User: Which surface of the DUF2384 domain-containing protein from Gammaproteobacteria bacterium does this minibinder cover?

Target: MVGYQDVLALLGGRAAVGKGVKTVADLDAAVSAGLPRAALDHVVEYAAPPAERAKLRNRVVPRASYQRRRRLSAAHSAATERLARVAAMARWVWEDDQKARQFLWRTHPELGGRRPIDVALTELGAREVEEILARGIHGLPV

Starting binder: SEEEEKFAREYRKARKQLEYLGRKLGDTEAVYRFIRLALRFKFSPPEEREEIFREILELYEELRKQ

Predicted complex (target, then binder):
């Protein structure tokens, strides 16, 4: 099951996010305070093939905002964490980085023919992707 | 199609047996393996599904022998 440690790993670990992150509450506080922009780099590096990384990064954080500051705004940090969480769930399911990326970059009928990577760029879209994956985790249907 | 209906029927049967065995044996890792395989089956291209289904059946047989 995906926990805060799996999300933290995709954000670049304690080395990137902060040595004091030991609980989900610590991670939430770090996101609210503003993640280092390197956390976004780490997530994008996992979630996208090389040719798509710069484009994906710019969709999460506008290029000017990314270049201007070493730390992301609270809003951009939340978007980064949401993408990391969706990616962490895909990683957990497939246990293979290439297959996890294939899930993220394919269209799916369950998402109305959209790709998880595109859907996850909004708060409600990320919840939608999480929901279709989490159904198998939240107890098996009868 | 008949093939899709057959896979759906056998999938539901295997799922029920794995849920029962997982609860009876208390094997949380087996439940997680099944959840992963079920999600892979649901979200993988059709050409990959037969292999994933075989993995589900192998898990069932492995647990049944315990």
């Amino acid at each position: 099951m995906v926990g805060y440690q799996d999300v933290l790993a995709l954000l670049g670990g304690r080395a990137a996010v902060g040595k004091g992150v030991k609980t989900v509450a610590d991670l939430d506080a770090a996101v609210s305070a503003g993640l280092p922009r390197a956390a976004l780099d780490h997530v994008v590096e996992y979630a996208a093939p090389p040719a798509e990384r710069a484009k994906l990064r710019n969709r999460v954080v506008p290029r000017a905002s990314y270049q201007r500051r070493r730390r992301l705004s609270a809003a951009h940090s939340a978007a980064t964490e949401r993408l990391a969480r969706v990616a962490a769930m895909a990683r957990w399911v497939w246990e293979d980085d290439q297959k996890a990326r294939q899930f993220l970059w394919r269209t799916h009928p369950e998402l109305g023919g959209r790709r998880p990577i595109d859907v996850a760029l909004t708060e409600l879209g990320a919840r939608e992707v999480e929901e279709i994956l989490a159904r198998g985790i939240h107890g098996l249907p009868v | 199609s008949e093939e899709e209906e057959k896979f759906a029927r056998e999938y539901r049967k295997a799922r029920k047996q794995l849920e029962y065995l997982g609860r009876k044996l208390g094997d949380t890792e087996a439940v997680y393996r099944f959840i992963r395989l079920a999600l892979r089956f649901k979200f993988s291209p059709p050409e990959e599904r037969e292999e994933i289904f075989r993995e589900i059946l192998e898990l069932y047989e492995e647990l049944r022998k315990q």

Advisor: Its second helix covers a hydrophobic patch including target W92, V93, W94, F103, L133, I137 and L140, bordered by charged E95, R106 and E110. All structures and binding outcomes here come from computation, not measurement.

User: What does the binder mutant G22L/Y32I do?

Advisor: G22, in the first helix, has no steady contact; Y32, in the second, touches target M1 and W92. The mutant is predicted to bind more tightly and becomes the best design so far. I32 keeps W92 while L22 reaches target P141. Added hydrophobic contact may help, though neither edit is isolated.

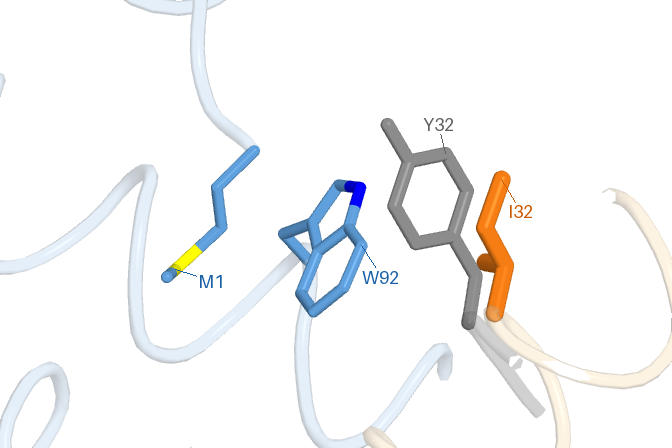
Y32I beside target M1 and W92, with the old side chain gray, the new orange and target residues blue. The close-ups each come from a single predicted structure, whose polar contacts are dashed; the text follows the consensus of the predictions, so the two can differ.

User: And adding L39Y/P45Y?

Advisor: L39, in the second helix, meets target V93, G136 and I137; P45, in the following loop, meets target R106. The pair is computed to be unfavorable and is dropped. Both tyrosines hydrogen-bond to the target backbone, but binder E19 and R40 lose packing, perhaps because the rings need more room.

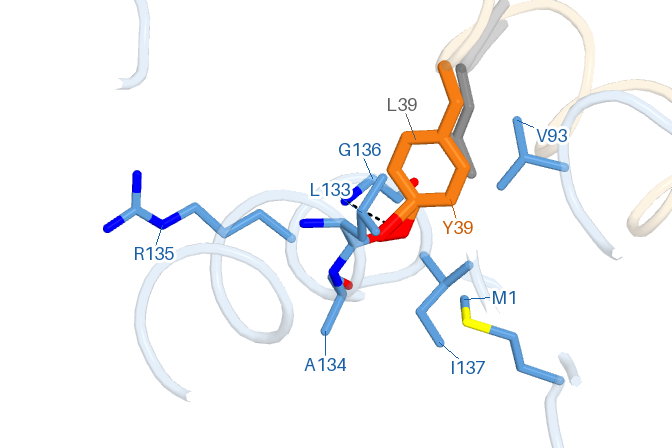
L39Y among target V93, L133, A134 and G136.

User: What about F34Q/R36E?

Advisor: F34 rests on target L140 and P141, while R36 hydrogen-bonds to target W92's backbone and pairs with E95. These edits are predicted to impair binding severely. No reliable pose emerges; plausibly glutamate repels E95 and glutamine gives up hydrophobic contact.

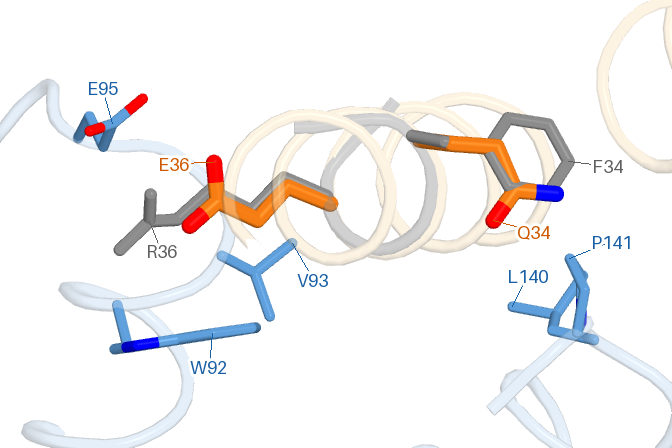
F34Q/R36E overlaid on the earlier pose, near target W92, E95 and L140.

User: How does V31F/L39M/F43L/P45D fare?

Advisor: V31 grazes target P141, L39 and P45 meet target V93 and R106 respectively, and F43 nestles among target W94, F103, E110, I132 and L133. Much weaker binding is predicted. D45 forms a salt bridge with R106, but L43 misses E110, I132 and L133, suggesting that leucine fills this pocket poorly.

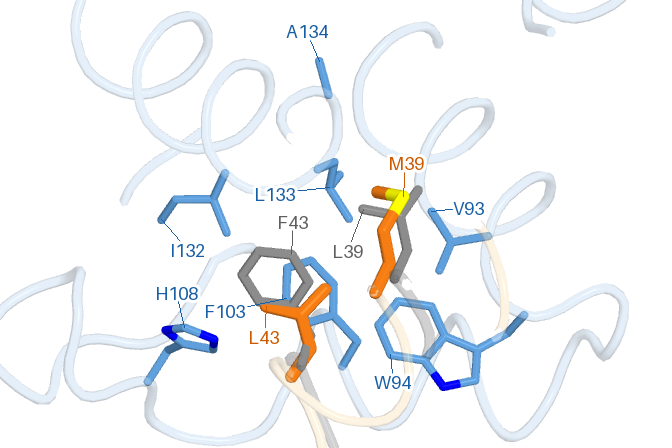
F43L and L39M near target V93, W94, F103 and L133.

User: And F34Y/R36K/R40A/P45E?

Advisor: F34 touches target L140, P45 touches target R106, and both arginines bond to the target backbone and E95. The combination is computed to be highly unfavorable, with no dependable pose. Alanine cannot replace R40's bonds, which may contribute.

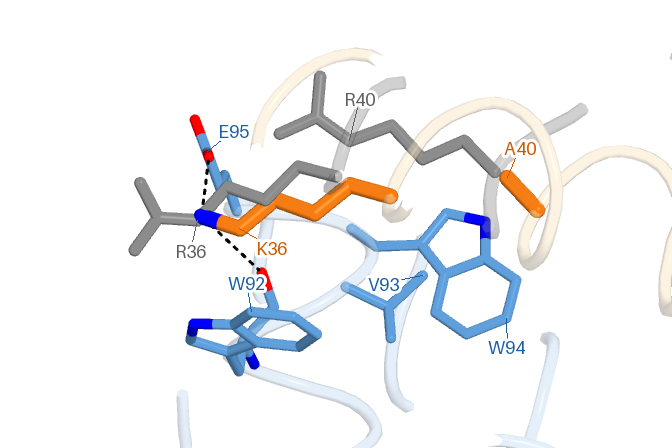
R36K and R40A beside target W92, V93, W94 and E95.

User: What happens with E19M/R40H/F43I/P45Y?

Advisor: The original residues touch target P141, V93, F103 and R106, respectively. This mutant is predicted to bind far more weakly. Its placement is uncertain, but changing both R40 and F43 could undo the packing around target W94.

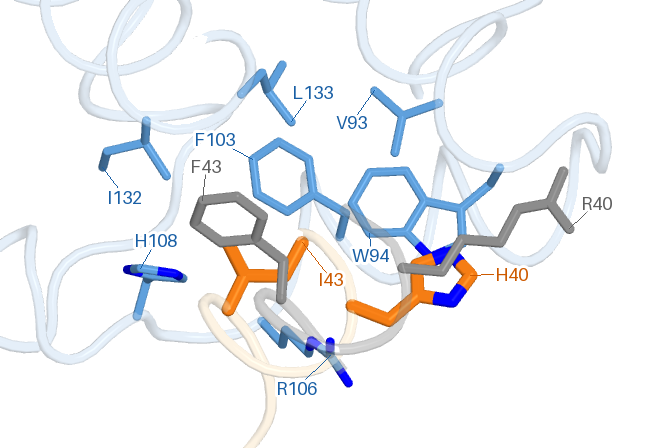
F43I and R40H near target V93, W94 and F103.

User: And changing just the arginines, with R36M/R40H?

Advisor: They hydrogen-bond to the backbone of target W92 and V93, and both pair with E95. Replacing them is predicted to be very harmful. There is no trustworthy pose, though losing both positive charges beside E95 is a likely cause.

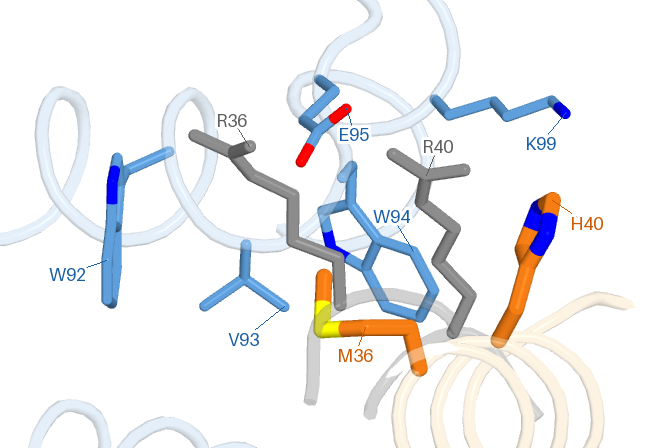
R36M/R40H beside target W92, V93 and E95.

User: What of E19R/L22F/I35G/P45L?

Advisor: E19 and L22 touch target P141, I35 lies against target W92, I137 and L140, and P45 meets target R106. The set is predicted to impair binding. L45 retains R106, but R19 and F22 leave P141 and G35 makes little contact, so reduced packing may be responsible.

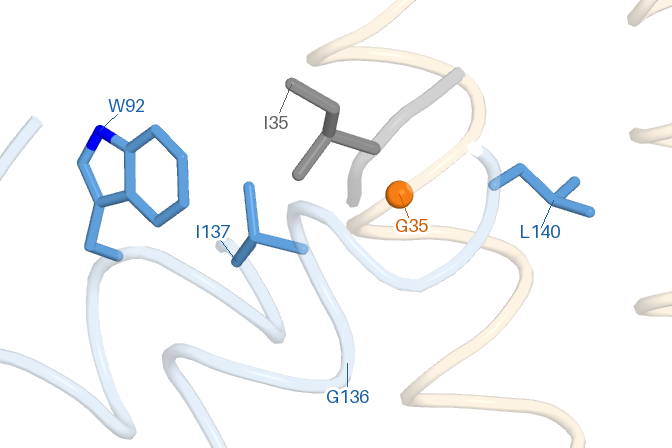
I35G near target W92, G136, I137 and L140.

User: How about V31D/I35T/L39M/R40H?

Advisor: V31 skims target P141, I35 and L39 share target I137, and R40 pairs with target E95. The mutant is computed to be unfavorable. H40 keeps the backbone bond without the salt bridge, and T35 holds only I137. Polar replacements probably suit this greasy stretch less well.

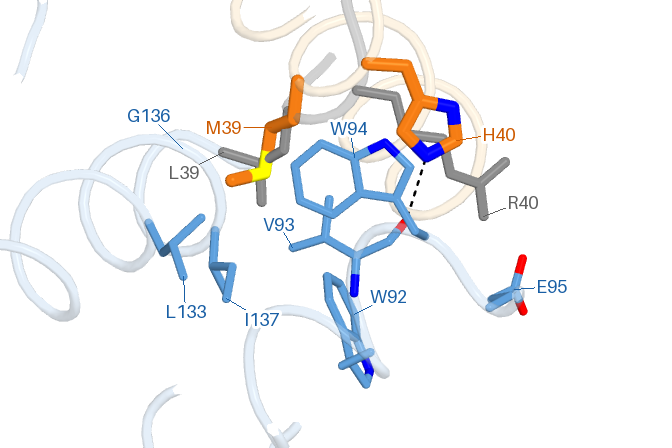
L39M and R40H near target V93, E95, L133 and I137.

User: And L18M/R23K/I35G/R36K?

Advisor: L18 has no steady partner, R23 touches target P141, I35 covers target W92, I137 and L140, and R36 engages target W92 and E95. The edits are predicted to improve binding, and all join G22L/Y32I in the best design so far.

K36 preserves the backbone bond and salt bridge, M18 and K23 make no steady contact, and G35 only brushes the target. Binder P45 and E48 now reach target Q102, perhaps reflecting a small resettling. The contacts don't clearly explain the gain, and I35G also appears in an unfavorable mutant.

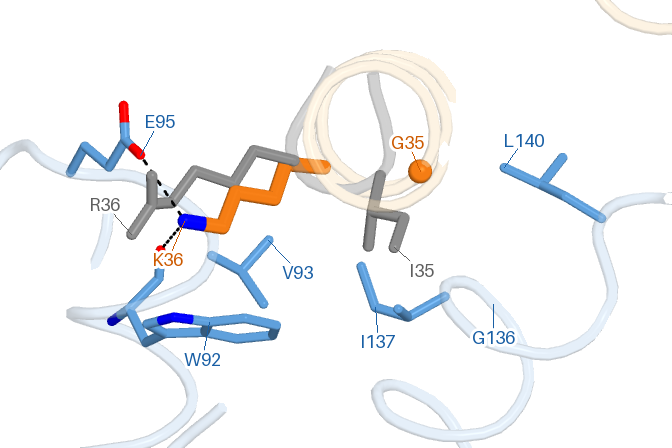
R36K and I35G beside target W92, E95, I137 and L140.

User: From there, what does V31I/K36W do?

Advisor: V31 now touches target L140, while K36 bonds to target W92 and E95. The pair is predicted to be very harmful and is discarded. I31 meets target G139, and W36 lies against W92 and E95 without bonding to either. Bulk apparently cannot replace those polar interactions.

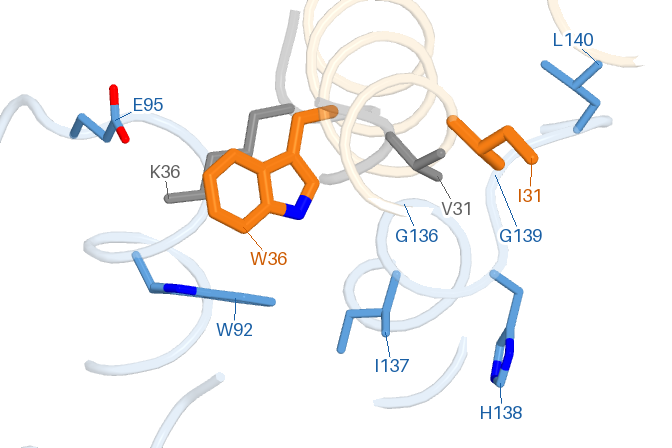
V31I/K36W near target W92, E95, G139 and L140.

User: And V31A/E48D?

Advisor: V31 contacts target L140; E48, in the third helix, bonds to target K99 and Q102. The edits are predicted to be harmless, with about the same binding, and aren't kept. Both shorter side chains scarcely reach the target, suggesting that these edge contacts are dispensable.

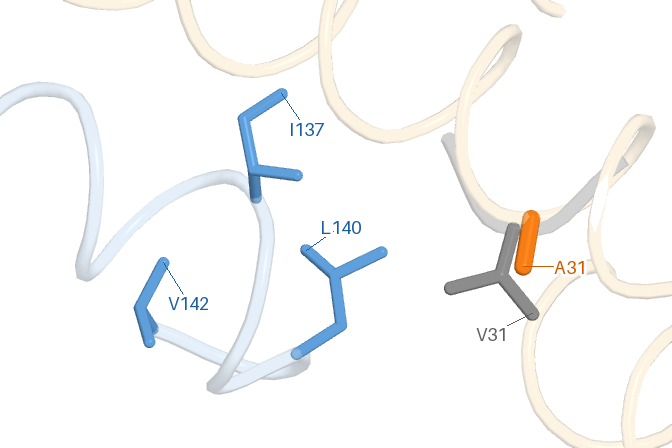
V31A near target I137, L140 and V142.

User: What about L22Q/I32K/F43Y/P45Y?

Advisor: L22 now lacks steady contact, I32 touches target W92, F43 fills its pocket, and P45 meets target Q102 and R106. The result is computed to be strongly unfavorable. Y43 keeps the pocket contacts, but K32 leaves W92 and the binder shifts, possibly because lysine or the added hydroxyl fits poorly.

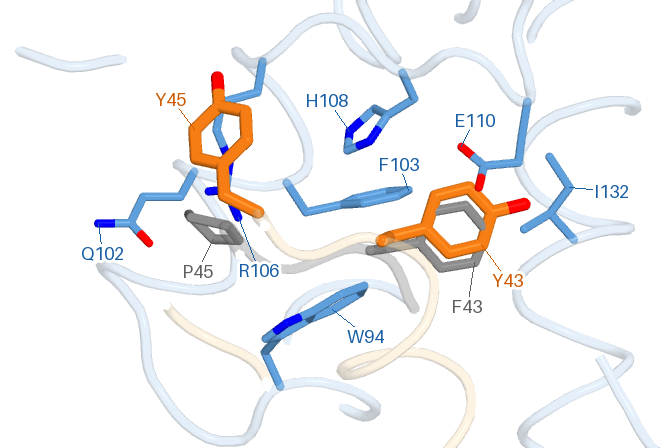
F43Y and P45Y near target W94, F103, R106 and H108.

User: How does L39H/F43H fare?

Advisor: L39 sits on target V93, L133, G136 and I137, beside F43 in the pocket at target W94 and F103. The mutant is predicted to bind much more weakly and has no convincing pose. Burying polar histidines in these hydrophobic sites is probably costly.

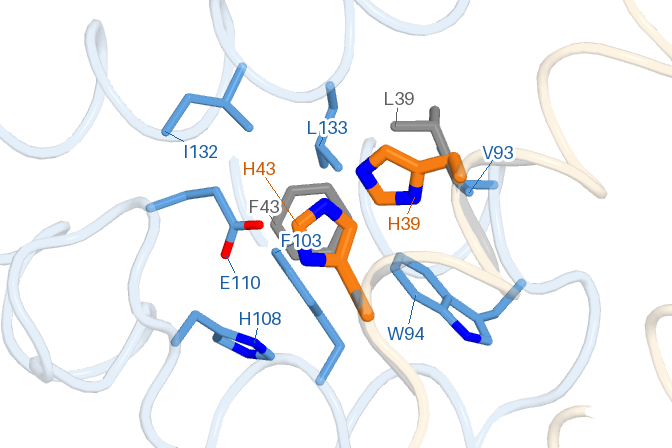
L39H/F43H overlaid on the earlier pose, near target V93, W94 and F103.

User: And R12E/Y20K/V31T/R40Q?

Advisor: R12 and Y20 lack steady contacts, V31 touches target L140, and R40 bonds to target V93 and E95. The set is computed to be neutral and isn't adopted. Q40 loses the salt bridge but keeps the V93 backbone bond, and T31 adds one to target P141. The charge at binder position 40 thus seems replaceable here.

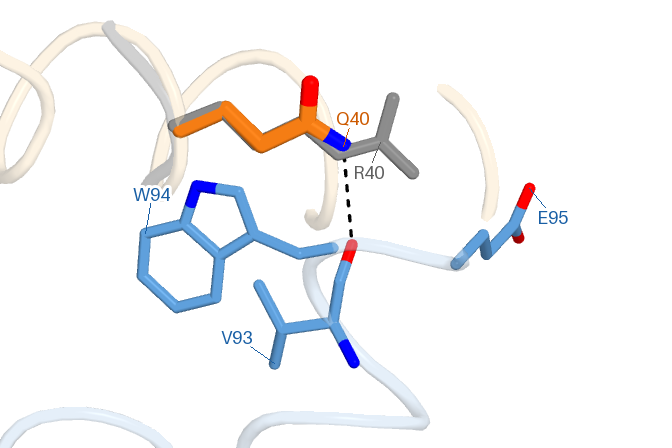
R40Q beside target V93, W94 and E95.

User: What does L22K/L39R/R40D/E48K do?

Advisor: L22 has no steady partner, L39 covers target L133, and R40 and E48 pair with target E95 and K99, respectively. The edits are predicted to impair binding greatly, leaving no credible pose. Likely reasons are a buried charge at position 39 and repulsion where the salt bridges were.

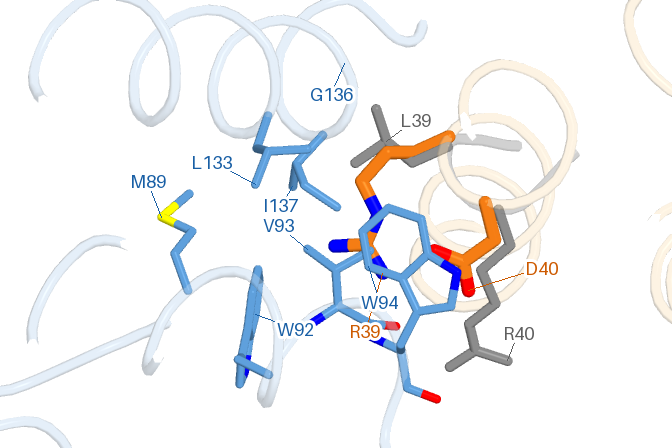
L39R and R40D overlaid on the earlier pose, near target V93, W94 and L133.

User: And V31I/F43H?

Advisor: V31 rests on target L140, and F43 contacts target W94, F103, H108, E110 and I132. Far weaker binding is predicted. I31 keeps L140, and H43 hydrogen-bonds to H108 and the I132 backbone. Those bonds may not repay the cost of taking a polar ring out of water, although V31I could share the blame.

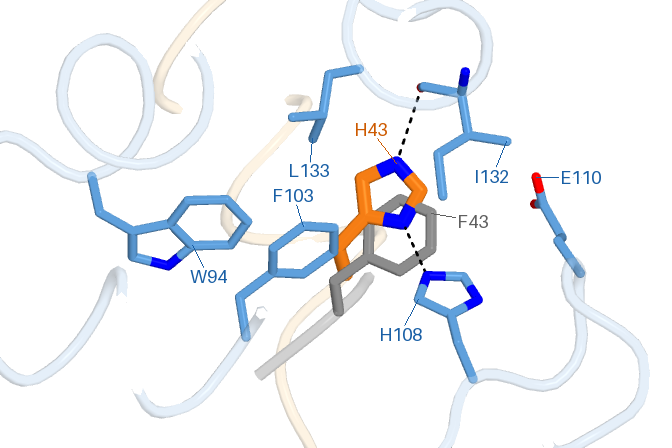
F43H among target W94, F103, H108 and I132.

User: What about Q17K/E61K?

Advisor: Neither Q17, in the first helix, nor E61, in the third, steadily touches the target. The pair is predicted to leave binding about the same and isn't retained. The lysines make no steady contact either, which probably explains it.

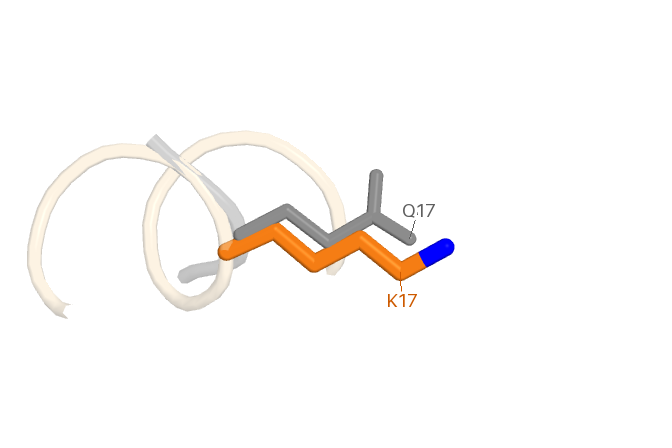
Q17K, with no target residue close enough to draw.

User: And E19D/K36W/L39M/R40W?

Advisor: E19 touches target P141, L39 touches target L133, and K36 and R40 bond to the target backbone and E95. This mutant is computed to be very unfavorable. It cannot be placed reliably; the tryptophans remove both positive charges and may crowd the interface.

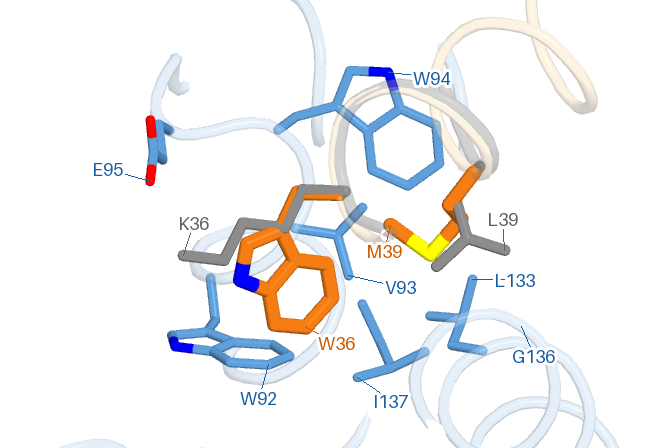
K36W and L39M overlaid on the earlier pose, near target W92, E95 and L133.

User: Which design is best overall?

Advisor: The one carrying L18M/G22L/R23K/Y32I/I35G/R36K, predicted to bind far more tightly than the start, with a confidently modelled interface: SEEEEKFAREYRKARKQMEYLLKKLGDTEAVIRFGKLALRFKFSPPEEREEIFREILELYEELRKQ

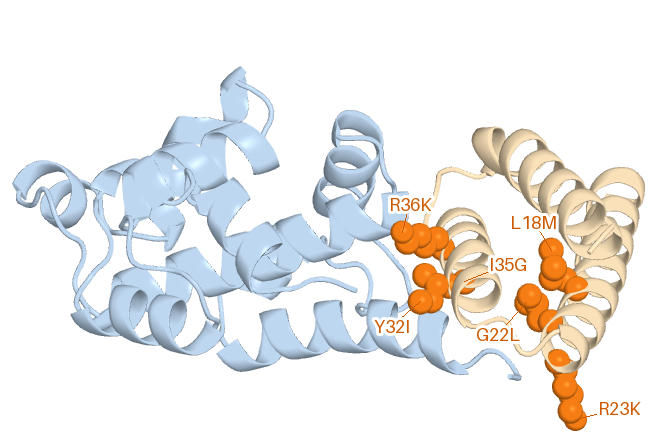
The final complex, with the target pale blue, the binder pale orange and side chains that differ from the start as orange spheres.

User: What does this target want from a binder?

Advisor: The predictions favor a helix with leucine at 39 against target V93 and L133, and phenylalanine at 43 against target W94 and F103. Beside them, they favor lysine or arginine at 36, reaching target E95 and the W92 backbone, and a hydrogen-bond donor such as arginine or glutamine at 40, reaching the target V93 backbone. Binder I32, F34 and P45 add nonpolar packing, while positions 31, 35 and 48 can accept smaller residues in some combinations.

The predictions disfavor polar or charged residues at 39 and 43, glutamate or tryptophan at 36, and losing both positive charges near target E95. Since every mutant combines edits, these preferences remain inferences.